# Fitting a nanobody to a bacterial ASCH domain

A tryptophan on a helix marks this site on the target, a bacterial ASCH domain-containing protein, and a glycine-rich loop follows close behind. All structures and binding outcomes described here were computed, not measured.

Target sequence: MKAFTVYQPYAHAIVAGVKHYETRPRRTHIRGRVAVHAGRLDEVQATKHLTNGEFWAVLEAAGGGGNLPRGAVIGTVEIVDCVPVEELVDSLDNRERLLGDYSPGRFAWVLQNPVMFKTPIPAHGKQGWWNWEEPT

Starting nanobody: EVQLVESGGGLVQPGRSLTLSCAASGFTVSEYIMGWYRQAPGKQRELVAAIYYDRIKYADSVKGRFTISRDNAKNSIYLQMNSLRPEDTALYYCARYAFGGPLSPNVWGQGTQVTVSS

Numbering runs sequentially along each chain, not by an antibody scheme. In the starting design, the first lead, binder I33, Y52, R55 and K57 surrounded that tryptophan, target W56. In CDR3, binder F99 lay against target N67, L68 and P69, while binder L103 rested on target L59 and E60.

## 1. R55I

R55I was predicted to weaken binding greatly, and the current lead stayed. The CDR2 arginine had lain against target V44, N52, F55 and W56 while hydrogen-bonding to the backbone of T47 and L50. Isoleucine has neither that reach nor side-chain donors, which may explain why the candidate could not be placed reliably.

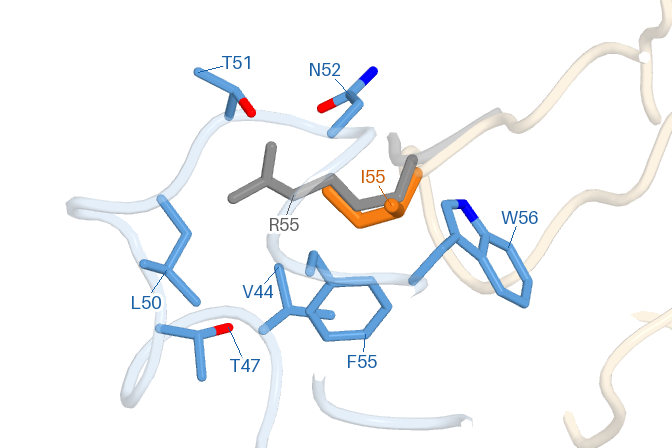
R55I is shown with the old side chain in gray, the new in orange, and target residues including T47, L50 and W56 in blue. Dashes in these pictures mark polar contacts in a single prediction; the text counts only contacts that most of the models share.

## 2. I56V

With I56V, predicted binding was essentially unchanged, and the replacement was not kept. This CDR2 residue had hydrogen-bonded to target N52 and W56 through its backbone, and valine retained the bond to W56. A main-chain contact probably depends little on one methyl group.

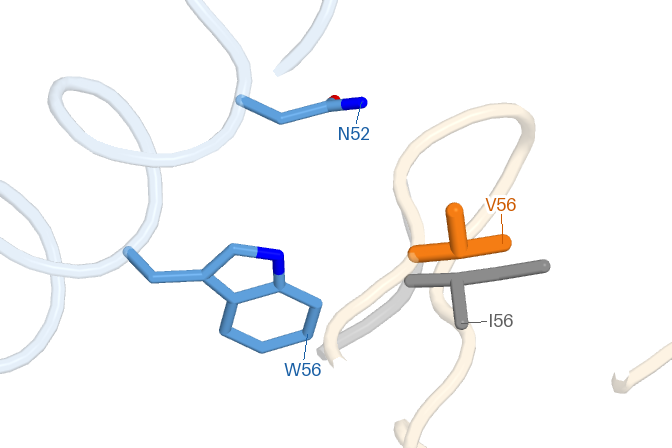
I56V is shown beside target N52 and W56.

## 3. E31D+I56L+L103N

E31D+I56L+L103N left expected affinity about the same, so the current lead stood. Binder residue 31 in CDR1 still only grazed target N67, and binder L56 preserved the backbone bonds. Asparagine at binder 103 traded packing on target L59 and E60 for glancing contact, though any individual cost was hidden in the combination.

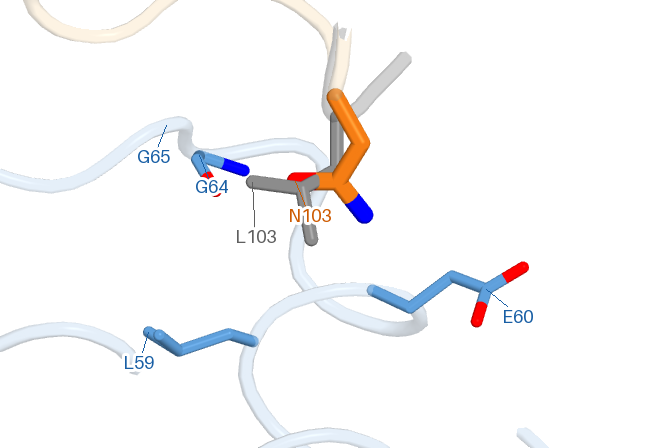
L103N is shown with target L59, E60, G64 and G65.

## 4. Y53G+A98S+G100F

Y53G+A98S+G100F was expected to reduce affinity and was dropped. No dependable binding arrangement emerged. Glycine removed the CDR2 ring that had rested on target D42 and V44, whereas binder A98 and G100 had only skimmed the target. Losing the ring is a plausible cause, but the effects were not separated.

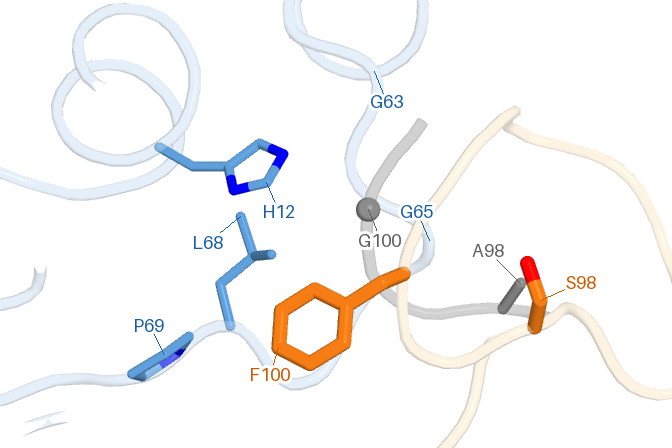
G100F and A98S are shown near target H12, G63, G65, L68 and P69.

## 5. Y52W+G100H+L103P

Predicted binding was far weaker with Y52W+G100H+L103P, and none was retained. Binder Y52 had hydrogen-bonded to target E43 and nestled against F55 and W56. Tryptophan is bulkier and lacks the hydroxyl, while histidine adds volume to CDR3 and proline restricts its backbone. Any of these could have contributed, and the candidate's placement was too uncertain to tell.

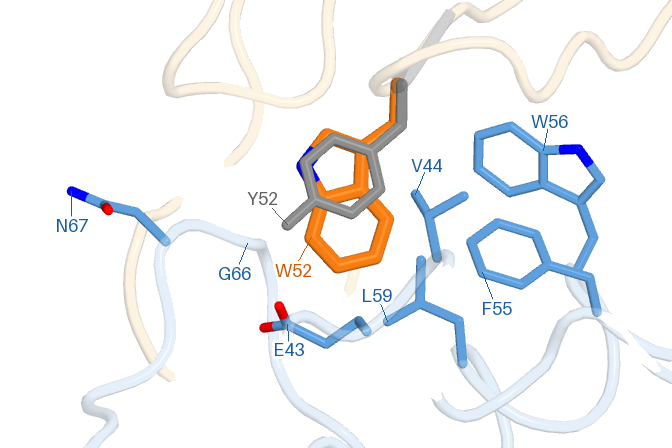
Y52W is shown among target residues including E43, F55 and W56.

## 6. I56L+F99I+G100S

I56L+F99I+G100S was predicted to stabilize the complex and became the current lead. The phenylalanine's packing gave way to main-chain hydrogen bonds joining binder I99 to target G65 and binder G101 to target G63. Binder S100 made only light contact, and L56 kept its backbone bond to target W56. Glycines leave a loop's backbone accessible, so closer main-chain pairing may explain the gain, although no single replacement can be credited.

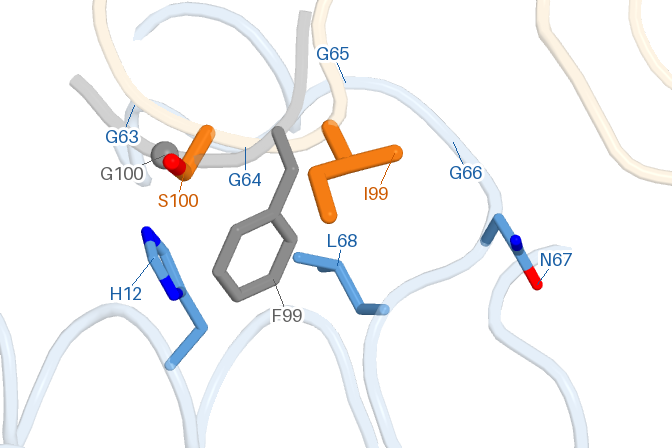
F99I and G100S are shown with target H12 and the loop from G63 to L68.

## 7. Y32G

Y32G was predicted to destabilize the complex severely and was discarded. In the current lead, this CDR1 tyrosine both pressed against target N67 and hydrogen-bonded to it; glycine made no lasting contact. The main-chain bond from binder E31 to target N67 also vanished, as did the contacts of binder I33 and I99 with target G65. The ring probably helped position its neighbours along the loop.

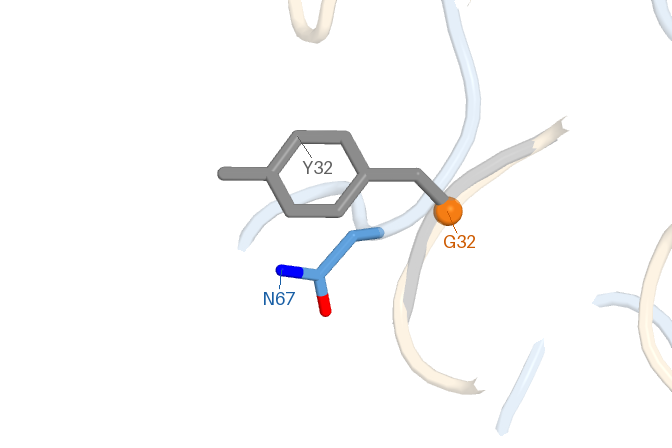
Y32G is shown next to target N67.

## 8. I33W+L56Y+I99Y

For I33W+L56Y+I99Y, predicted binding was much weaker, leaving the current lead in place. Binder W33 met target F55, W56 and L59 instead of bridging helix and loop. The new tyrosines at 56 and 99 engaged target N52 and N67, respectively. Meanwhile, binder Y52 lost its packing on target F55, and binder Y53 on target D42. The larger rings together may have displaced a better-fitting arrangement.

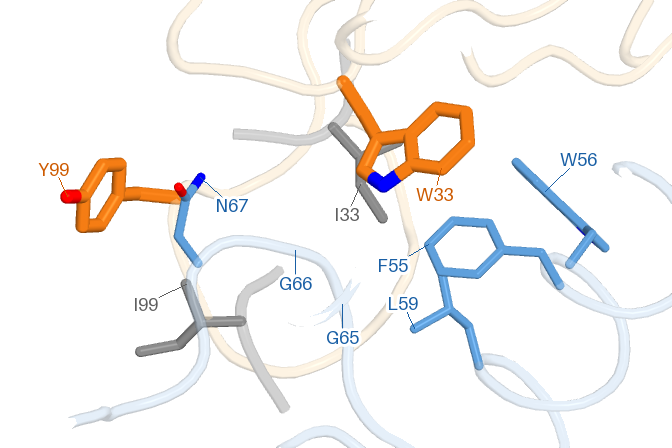
I33W and I99Y are shown with target F55, W56, L59 and G65 to N67.

## 9. I99L

I99L was expected to reduce affinity, so isoleucine stayed. Leucine kept the main-chain bond to target G65 and added packing against N67, so the contacts do not explain the result. Isoleucine's branching near the backbone might better support the shape of CDR3.

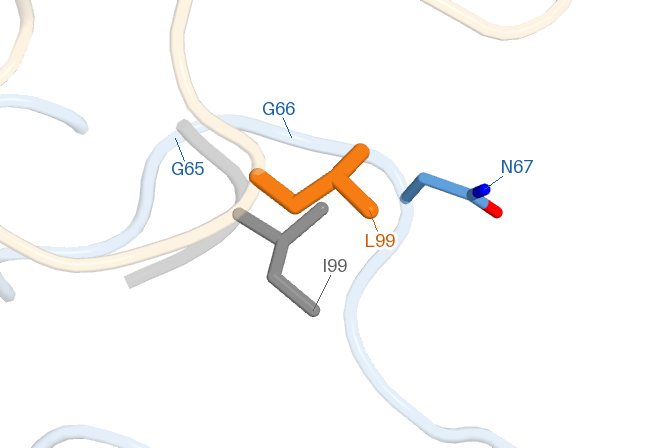
I99L is shown alongside target G65, G66 and N67.

## 10. E31L+I33S+R55H

E31L+I33S+R55H was predicted to weaken binding sharply and was set aside. The candidate had no convincing position on the target. Serine offers less nonpolar surface than the isoleucine that had touched target W56, G65 and G66, and histidine probably cannot match arginine's reach to the target backbone. This agreed with candidate 1, without isolating binder position 55.

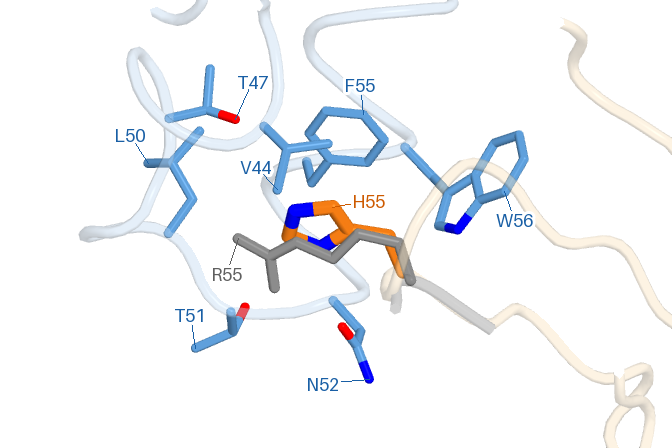
R55H is shown with target residues including T47, L50, N52 and W56.

## 11. L103N

On its own, L103N made predicted binding weaker and was not adopted. Asparagine stayed against target E60 but lost L59, while binder A98 gained a main-chain bond to target G65. The lost hydrophobic contact probably mattered more. The same replacement had shown no net cost in candidate 3, but with other replacements and a different CDR3.

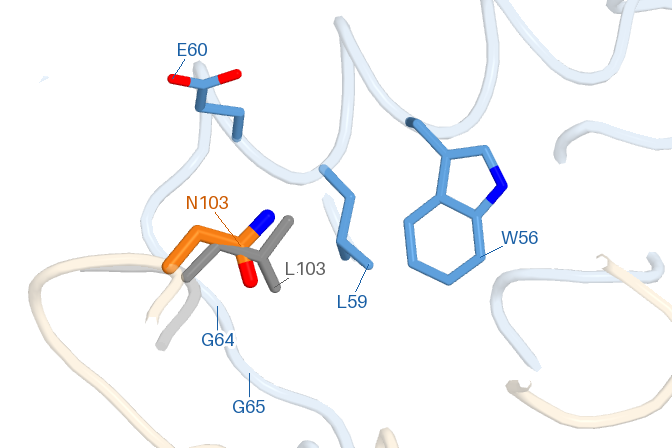
L103N is shown near target W56, L59, E60, G64 and G65.

## 12. E31D+K57Q+G101N

E31D+K57Q+G101N was expected to reduce affinity substantially, and the current lead held. Binder D31 kept its main-chain bond to target N67, and binder Q57 still leaned on target W56. At binder 101, the backbone bond to target G63 became simple packing. Glycine may permit a conformation that this bond needs, though losing the lysine's charge could also have mattered.

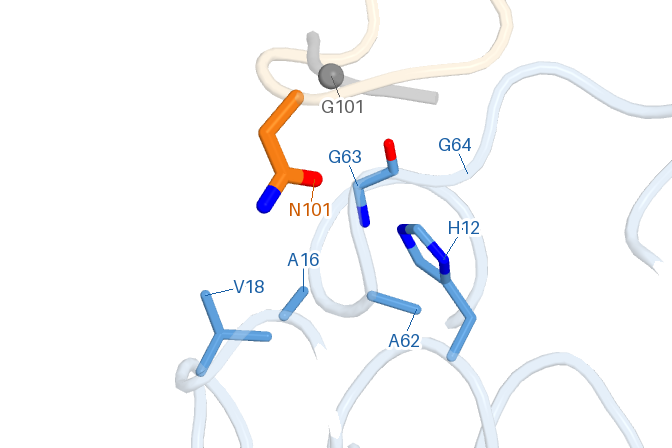
G101N is shown with target residues including H12, A62, G63 and G64.

## 13. S100Y

S100Y was predicted to strengthen binding, and this candidate took over as the current lead. Serine had only brushed target H12 and the glycine-rich loop, whereas tyrosine settled against target H12 and L68. Its ring probably covered surface that a small residue left open. Rings at this position had also appeared in candidates 4 and 5, where the accompanying replacements or the earlier CDR3 may have masked any benefit.

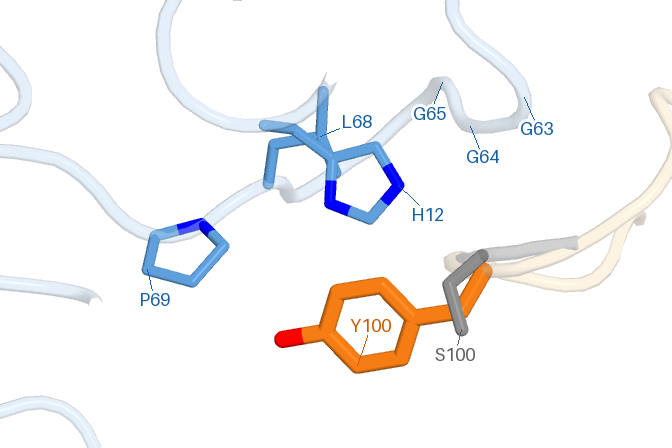
S100Y is shown with target H12, G63 to G65, L68 and P69.

## 14. Y53H+D54L+I99S

Y53H+D54L+I99S was predicted to destabilize the complex and was not carried forward. Binder H53 kept target V44 but lost D42, binder L54 found no persistent partner, and binder R55 slipped off target V44. Binder S99 hydrogen-bonded to the backbone of target G66, giving up the G65 bond and the packing on N67 and L68 that isoleucine made in the current lead. Thinner packing in either loop could account for the result.

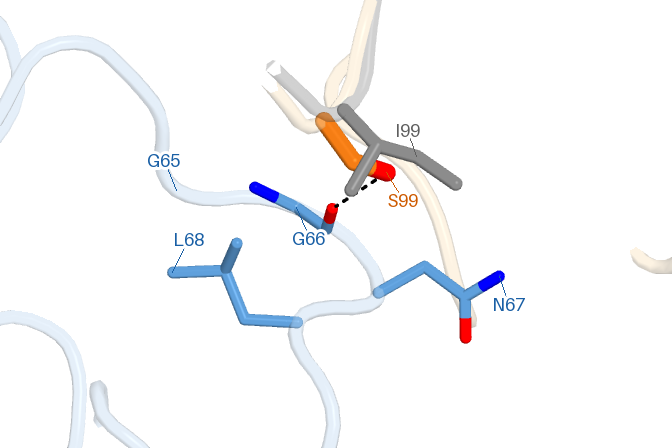
I99S is shown beside target G65, G66, N67 and L68.

## 15. L103K

Predicted binding became far weaker with L103K, so leucine remained. Like asparagine, lysine touched target E60 but did not pack against L59, and no salt bridge appeared despite the opposite charges. Binder Y100 shifted from target L68 to M116, suggesting that CDR3 had moved. New contacts from binder I33 to target L59 and binder L56 to target N52 apparently did not compensate.

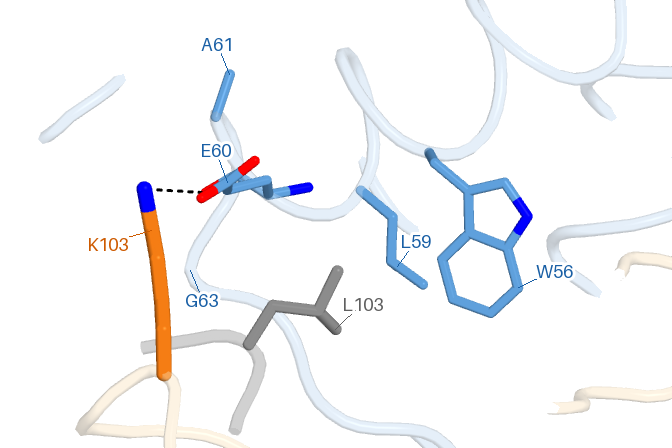
L103K is shown near target W56, L59, E60, A61 and G63.

## The final design and what the predictions favor

Candidate 13 was the best overall. It carried I56L+F99I+G100Y relative to the starting nanobody, and its predicted binding was far stronger, with a confidently modelled interface.

Final nanobody: EVQLVESGGGLVQPGRSLTLSCAASGFTVSEYIMGWYRQAPGKQRELVAAIYYDRLKYADSVKGRFTISRDNAKNSIYLQMNSLRPEDTALYYCARYAIYGPLSPNVWGQGTQVTVSS

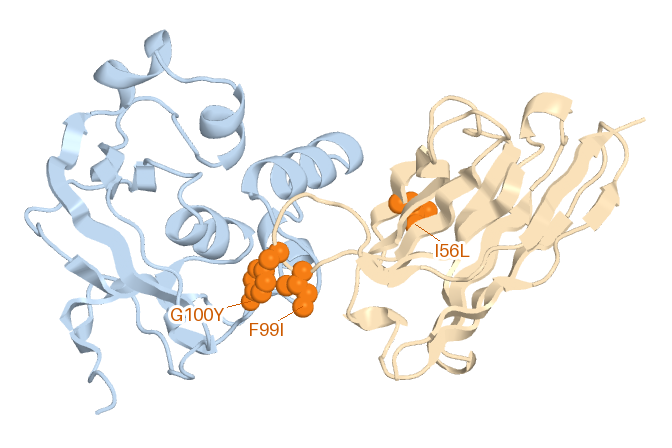
The final complex is shown with the target in pale blue, the binder in pale orange, and side chains that differ from the start as orange spheres.

Around the target's helices, the predictions favor arginine at binder 55, long enough to lie against target W56 and bond to nearby backbone. They also favor leucine at binder 103 for hydrophobic contact with target L59. Binder I33, Y52, Y53 and K57 complete this surface, although they were changed only in combinations. Binder 56 works through its backbone and appears to accept isoleucine, valine or leucine.

Along the target's glycine-rich loop, the predictions favor main-chain pairing through binder E31, I99 and G101, supported by rings: binder Y32 on target N67, and binder Y100 on target H12 and L68. They argue against shortening binder R55, stripping the ring from Y32, exchanging I99 for leucine, placing polar or charged side chains at 103, or crowding positions 33, 56 and 99 with large aromatics together.